Substitutions in a nanobody directed at bacterioferritin

The target was bacterioferritin, an iron-storage protein, from Pseudomonadota: MKGDVKIINYLNKLLGNELVAINQYFLHARMFKNWGLMRLNDVEYHESIDEMKHADKYIERILFFRRNPQLTGFRQTGDW

The starting binder was a nanobody of 121 residues: EVQLVESGGGLVQPGGSLRLSCAASGSTSSTVFSAWYRQAPGKGRELVAGIESNGKAHYADSVKGRFTISRDNAKNTLYLQMNSLRPEDTAVYYCAFYQDPPGTPRFLTYWGQGTLVTVSS

In silico complex, binder last:
């Protein structure tokens, strides 16, 4: 099952980058909201939501490979 | 198209003062908000201060009372006056202009290259 670990590790790295982006956009949005800058808040908030949708797709892919580990292993001949 | 160039960074002792400048070139007529951000080593970019086109200024709590943001529309220049500087103010400072031109669903955001401020004994 070592092949599925490599693919899952890569997807987790991509997910980590998306989670950082979600947090930054959301924090800046709420600073703008606190300052009464509602349009800036709305734009930054929706950027955070868009990054969350990307993260959701990575999570679905990770869970798919965890349920179907044989699909990640076919490329690991000779290096298990 | 807007280009932003920061200047005025340097080494200063705690308690000292610096004035940062951000000179804008190009069309700035659709700018609705201008801001200073900073990034210390190993940390995320922090929103420090911002100013609306009507002149209303906003500050993060960490700099309120010590920093003053201002804008000279005739010179297309954004300023940050930094007084009572502390070692924790050490960072690369970036200016940003947010433009809202007609017919666009999003802001156009422009960034400068950054200017280093070091506060150290």
């Amino acid at each position: 099952m070592k092949g599925d670990v490599k693919i899952i590790n890569y997807l987790n790295k991509l997910l980590g980058n998306e989670l950082v982006a979600i947090n930054q956009y959301f924090l800046h949005a709420r600073m703008f909201k606190n300052w009464g800058l509602m349009r800036l808040n709305d734009v930054e908030y929706h950027e955070s939501i868009d990054e969350m949708k990307h993260a959701d797709k990575y999570i679905e892919r990770i869970l798919f490979f965890r349920r179907n580990p044989q699909l990640t292993g076919f490329r690991q001949t000779g290096d298990w | 198209e807007v280009q932003l160039v920061e200047s005025g960074g340097g080494l200063v002792q705690p308690g000292g003062s610096l004035r940062l400048s951000c000179a804008a070139s190009g069309s700035t007529s659709s700018t609705v908000f201008s801001a200073w951000y900073r990034q210390a080593p190993g940390k995320g970019r922090e929103l420090v201060a911002g100013i609306e086109s009507n002149g209303k200024a906003h500050y993060a709590d960490s700099v309120k009372g010590r920093f003053t943001i201002s804008r000279d529309n005739a010179k297309n220049t954004l300023y940050l006056q930094m007084n009572s500087l502390r070692p924790e103010d050490t960072a690369v400072y970036y200016c940003a202009f947010y433009q809202d031109p007609p017919g666009t669903p999003r802001f156009l955001t422009y960034w400068g290259q950054g200017t280093l401020v070091t506060v150290s004994s």

Residues are numbered sequentially along each chain, not by an antibody scheme. Every structure and binding outcome here was computed, and none was measured.

The site was largely helical. It combined a mostly hydrophobic patch of target V20, M31, F32, W35, L40, V43 and the loop residue L37 with the polar Q24, H28, R39 and E44. The nanobody met it with all three CDR loops and with framework residues Y37, R45 and L47. Each variant was made from the best design so far, called the reference, and compared with it.

The first variant was E52M+F107Q. In the starting binder, E52 of CDR2 lay against target L37, and F107 of CDR3 against target R39, L40 and V43. In this variant, the predicted bond with the target was far weaker than in the reference. No reliable bound arrangement emerged, so neither substitution could be singled out.

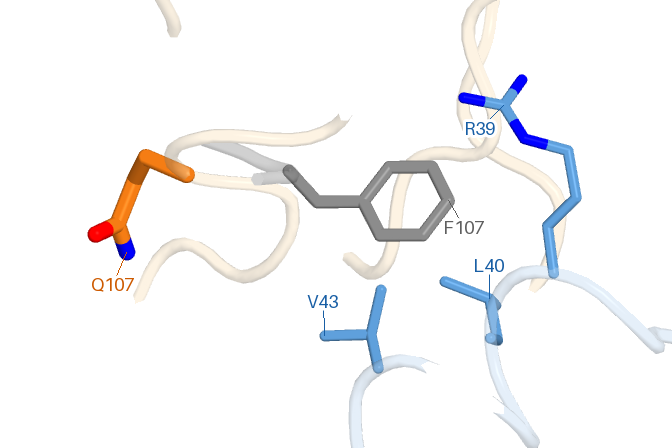
F107Q is shown with the old side chain in gray, the new one in orange, and target R39, L40 and V43 in blue. Only one of the repeated predictions is pictured each time, with dashes for its possible hydrogen bonds; a bond that most other predictions lack is treated as absent in the text.

E52L changed only the glutamate beside target L37. The predicted affinity conferred by E52L trailed that of the reference by a wide margin. Again the binder could not be placed with confidence. Position 52 may need a polar side chain despite its hydrophobic neighbor.

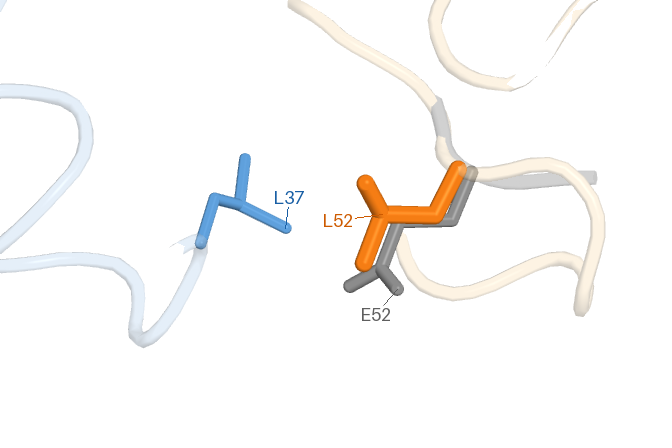
E52L is shown near target L37, with the variant laid onto the earlier design's pose.

F107I replaced the ring lying on target R39, L40 and V43. So, F107I versus the reference: the variant was predicted to bind tighter, and it became the new reference. Isoleucine kept the same partners, which suggested that a smaller, branched hydrocarbon fitted this helical surface better.

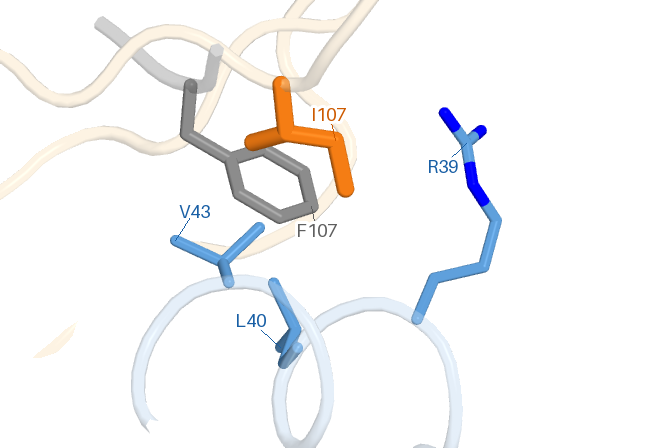
F107I is shown with target R39, L40 and V43.

Y98V+I107D changed that isoleucine along with the CDR3 tyrosine resting on target L40. When this pair went into the binder, predicted affinity fell. V98 still reached target L40, while D107 formed a salt bridge with target R39 but left L40 and V43. Binder R45 also lost its backbone hydrogen bond to target H28. The new charge pair probably did not repay the lost hydrophobic contact, though Y98V may have contributed.

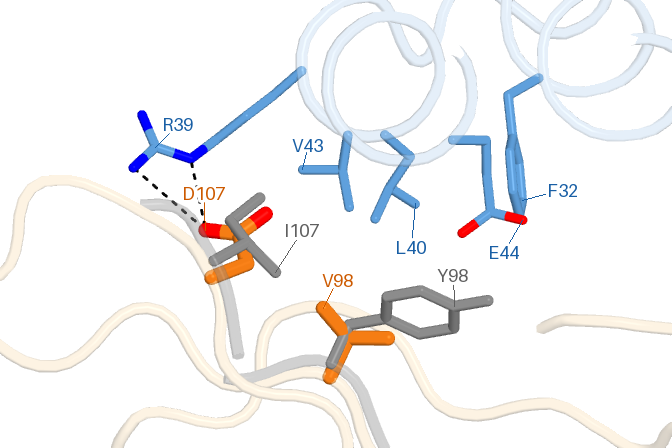
Y98V+I107D is shown with target F32, R39, L40, V43 and E44.

F33I+H58F altered F33 of CDR1, which sat among target F32, W35, L37 and L40, and H58 of CDR2, which leaned on target W35. The prediction for this pair: likely a far poorer binder than the reference. No dependable complex was obtained. Isoleucine may have been too small to cover the patch, but its effect was not separated from that of H58F.

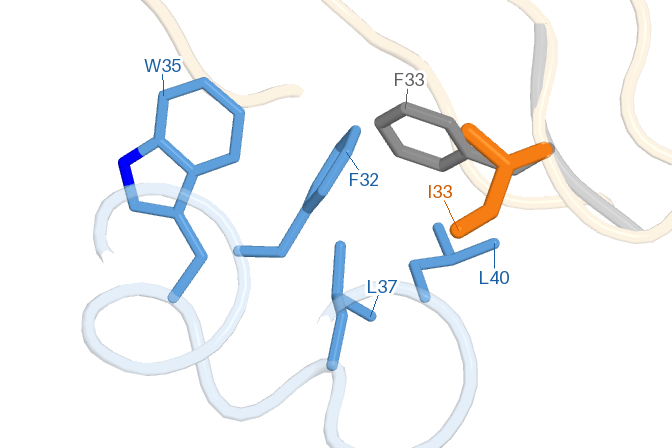
F33I is shown with target F32, W35, L37 and L40, with the variant laid onto the earlier design's pose.

F33W+P105D changed the same phenylalanine and a CDR3 proline with no lasting target contact. In this variant, the modelled bond with the target was stronger than in the reference, and both substitutions were carried forward. W33 kept the phenylalanine's partners, D105 grazed target R39, and binder Y98 gained a hydrogen bond to target E44. Meanwhile binder R45 lost its hydrogen bond to target H28, and binder L47 and I107 left target M31 and L40, respectively. The larger ring plausibly covered the hydrophobic patch more fully, although the aspartate could also have helped.

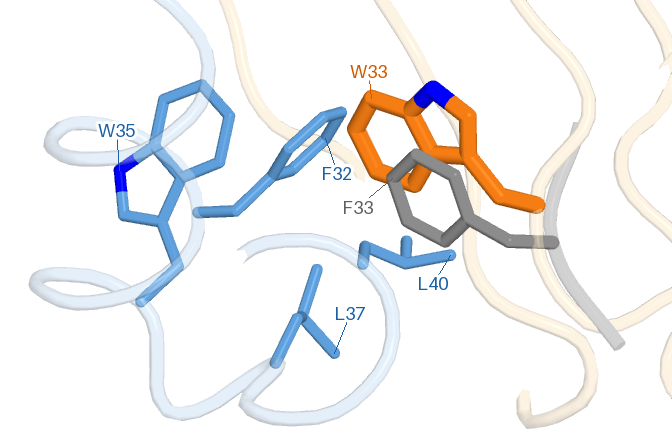
F33W is shown with target F32, W35, L37 and L40.

Y98H+D105E replaced the tyrosine contacting target L40 and E44 and lengthened the acid near target R39. The predicted affinity conferred by the pair roughly equalled that of the reference, which was retained. H98 stayed on target L40 without the bond to E44, and E105 still brushed target R39. That hydrogen bond therefore seemed dispensable.

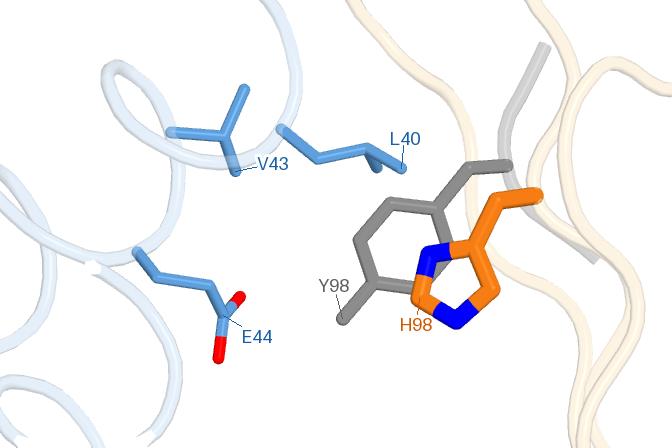
Y98H is shown with target L40, V43 and E44.

W33F+D105R+I107Y+L108I changed the tryptophan on the hydrophobic patch, the acid near target R39, the isoleucine on target R39 and V43, and a CDR3 leucine without a steady partner. Set against the reference, the variant was predicted to bind more weakly. F33 kept the same partners, Y107 added target L40, R105 skimmed target R39, and I108 stayed uninvolved. Binder R45 and L47 regained their earlier contacts, but L47 lost a backbone hydrogen bond to target H28, and Y98 its bond to target E44. A smaller ring at 33, like charges near 105 and bulk at 107 were all possible costs.

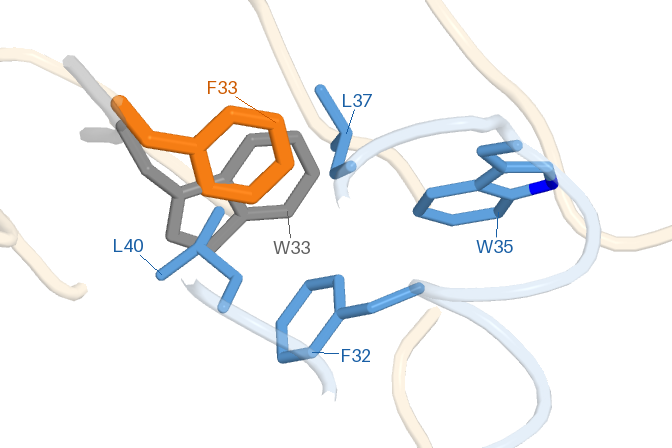
W33F is shown with target F32, W35, L37 and L40.

S30N+W33F+D105R+I107Y repeated three of those substitutions, adding one at a CDR1 serine with no stable target contact. When these went into the binder, computed affinity fell. N30 found no partner, R105 brushed target R39 and V43, and Y107 hydrogen-bonded to target R39, while binder Y98 again lost its bond to target E44. The repeated result pointed to the shared substitutions as a group.

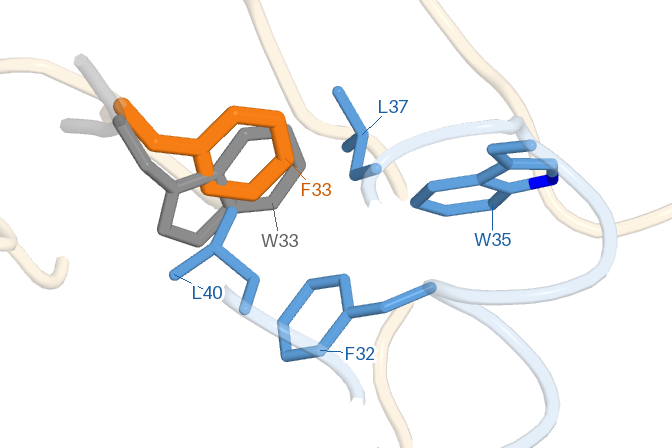
W33F in this variant is shown among target F32, W35, L37 and L40.

S30G+P101V+R106G+L108I involved S30 in CDR1 and three CDR3 residues. Only R106 touched the target: although salt-bridged to target E47 and D50 at the start, it now merely grazed target R39. The prediction for this set: likely a better binder than the reference, and all four substitutions were kept. G106 remained marginal and the others made no steady contact, so their contacts did not explain the gain. Altered loop flexibility, or removal of a positive charge near target R39, might have helped.

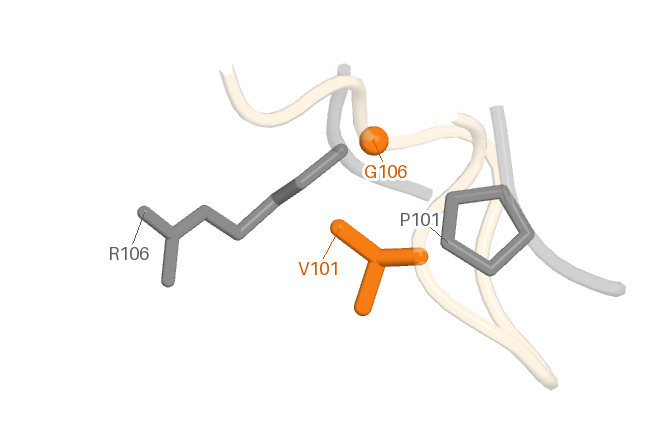
P101V+R106G is shown, with no target residue close enough to be drawn.

H58L+I107T changed the histidine on target W35 and the isoleucine on target R39 and V43. In this variant, the predicted bond with the target was far weaker than in the reference. L58 still met target W35, but T107 held only target V43. Losing a ring at 58, hydrocarbon surface at 107, or both probably loosened the fit.

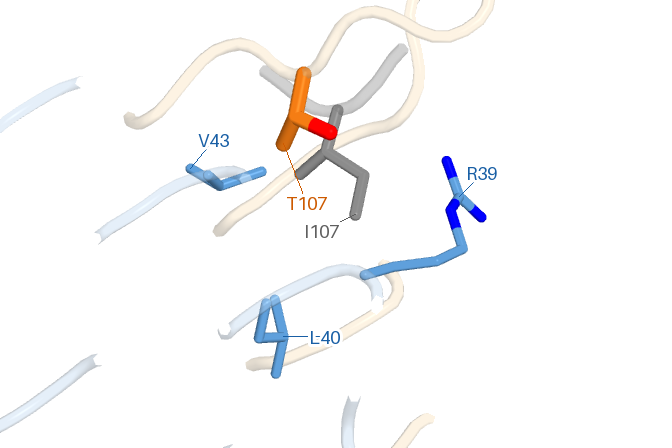
I107T is shown with target R39, L40 and V43.

W33F+D105P replaced the tryptophan on the hydrophobic patch and the aspartate, which now had a backbone hydrogen bond with target R39. The expected affinity conferred by the pair trailed that of the reference. F33 missed target W35, P105 made no steady contact, and binder Y98 lost its bond to target E44, although binder L47 regained target M31. Either the smaller ring or proline's constrained backbone could have been responsible.

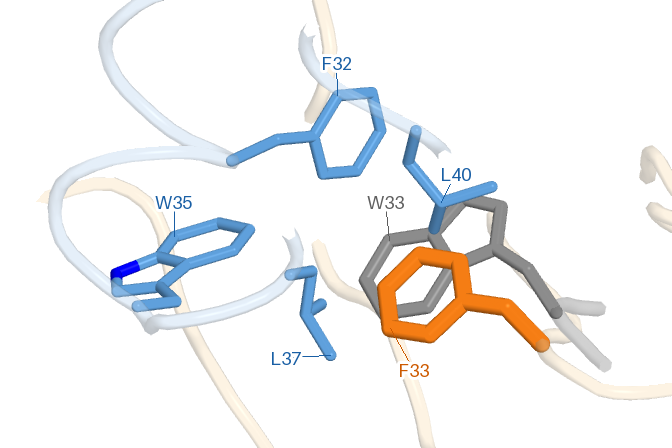
W33F is shown beside target F32, W35, L37 and L40.

Y98P replaced only the tyrosine that lay on target L40 and bonded to target E44. So, Y98P versus the reference: the variant was predicted to bind far more weakly. P98 still touched target L40, and binder R45 gained a backbone hydrogen bond to target Q24. Since histidine had given up the bond to target E44 without evident cost, the likelier causes were a distorted CDR3 backbone or the missing aromatic ring.

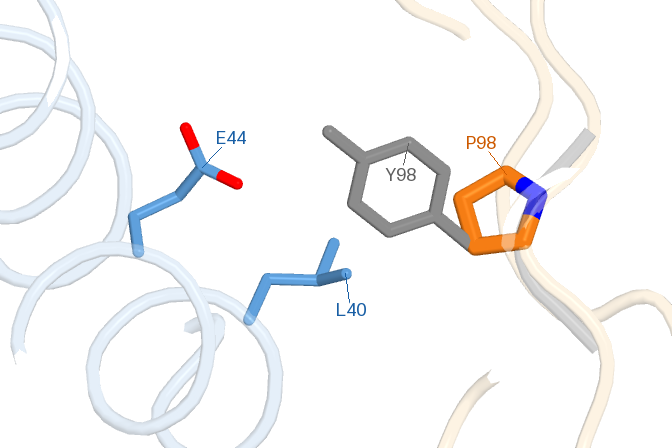
Y98P is shown with target L40 and E44.

Y59E changed a CDR2 tyrosine that only skimmed target W35. When it went into the binder, predicted affinity roughly held, and the reference stayed. E59 was just as peripheral, which probably explained the tolerance for such different chemistry.

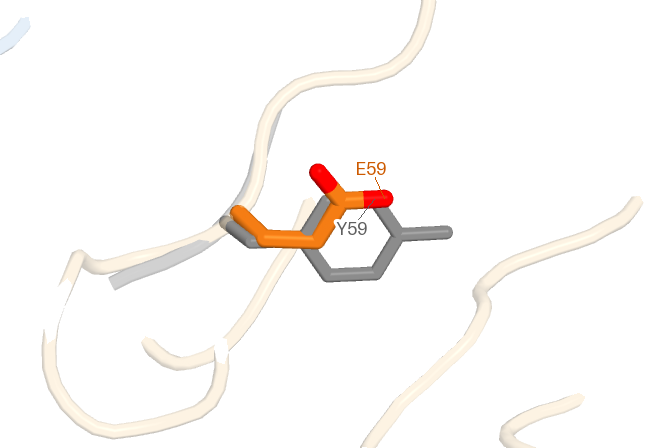
Y59E is shown, with no target residue near enough to be drawn.

I107L exchanged the isoleucine on target R39 and V43 for its isomer. The prediction for I107L: likely on par with the reference, so isoleucine stayed. Leucine kept both partners, although binder D105 lost its backbone hydrogen bond to target R39. Size and hydrophobicity seemed to matter more here than the position of the branch.

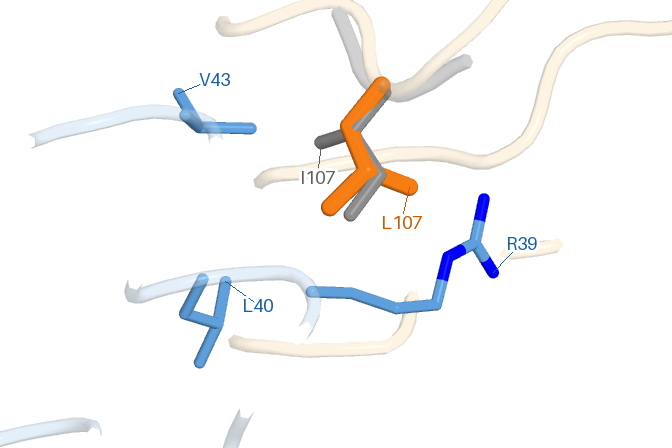
I107L is shown with target R39, L40 and V43.

E52K+H58R+Y59F+G106D changed the glutamate on target L37, the histidine and peripheral tyrosine at target W35, and the glycine near target R39. In this variant, the computed bond with the target was weaker than in the reference. All four positions kept their contacts, and binder R45 gained a backbone hydrogen bond to target Q24, so the contacts left the decline unexplained. The added positive charge in CDR2 was one possible cause.

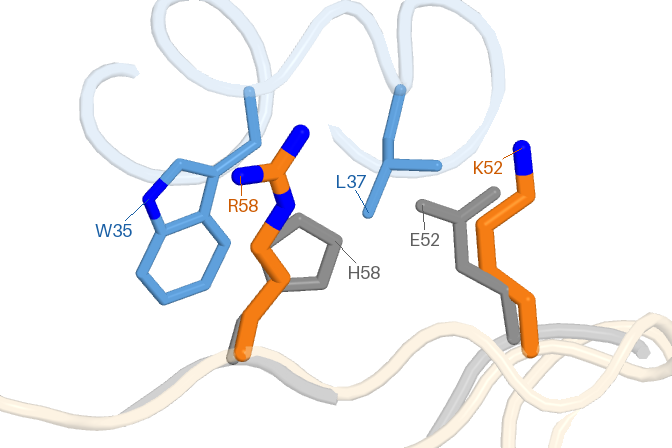
E52K+H58R is shown with target W35 and L37.

The best design overall was S30G+F33W+P101V+P105D+R106G+F107I+L108I. It was predicted to bind far better than the starting nanobody, and its interface was modelled with moderate confidence.

Its sequence was: EVQLVESGGGLVQPGGSLRLSCAASGSTSGTVWSAWYRQAPGKGRELVAGIESNGKAHYADSVKGRFTISRDNAKNTLYLQMNSLRPEDTAVYYCAFYQDVPGTDGIITYWGQGTLVTVSS

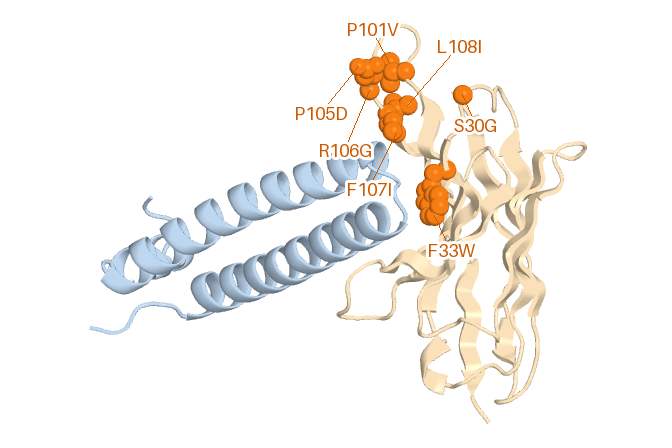
The final complex is shown with the target in pale blue, the binder in pale orange, and side chains that differ from the start as orange spheres.

For this target, the predictions favored a large aromatic residue at binder position 33, with tryptophan spanning target F32, W35, L37 and L40, although it was never tested alone. At 107 they favored isoleucine or leucine against target R39 and V43, and at 98 tyrosine or histidine on target L40. Around this core, the best design retained binder E52 on target L37, H58 on target W35, and framework Y37 and L47 at target H28. Target R39 was met by a salt bridge from binder D100 and a backbone hydrogen bond with binder D105.

The predictions most clearly disfavored leucine at binder position 52 and proline at 98. Combined substitutions also argued, less directly, against smaller side chains at 33, polar ones at 107, replacement of H58, and added positive charge in CDR2 or beside target R39.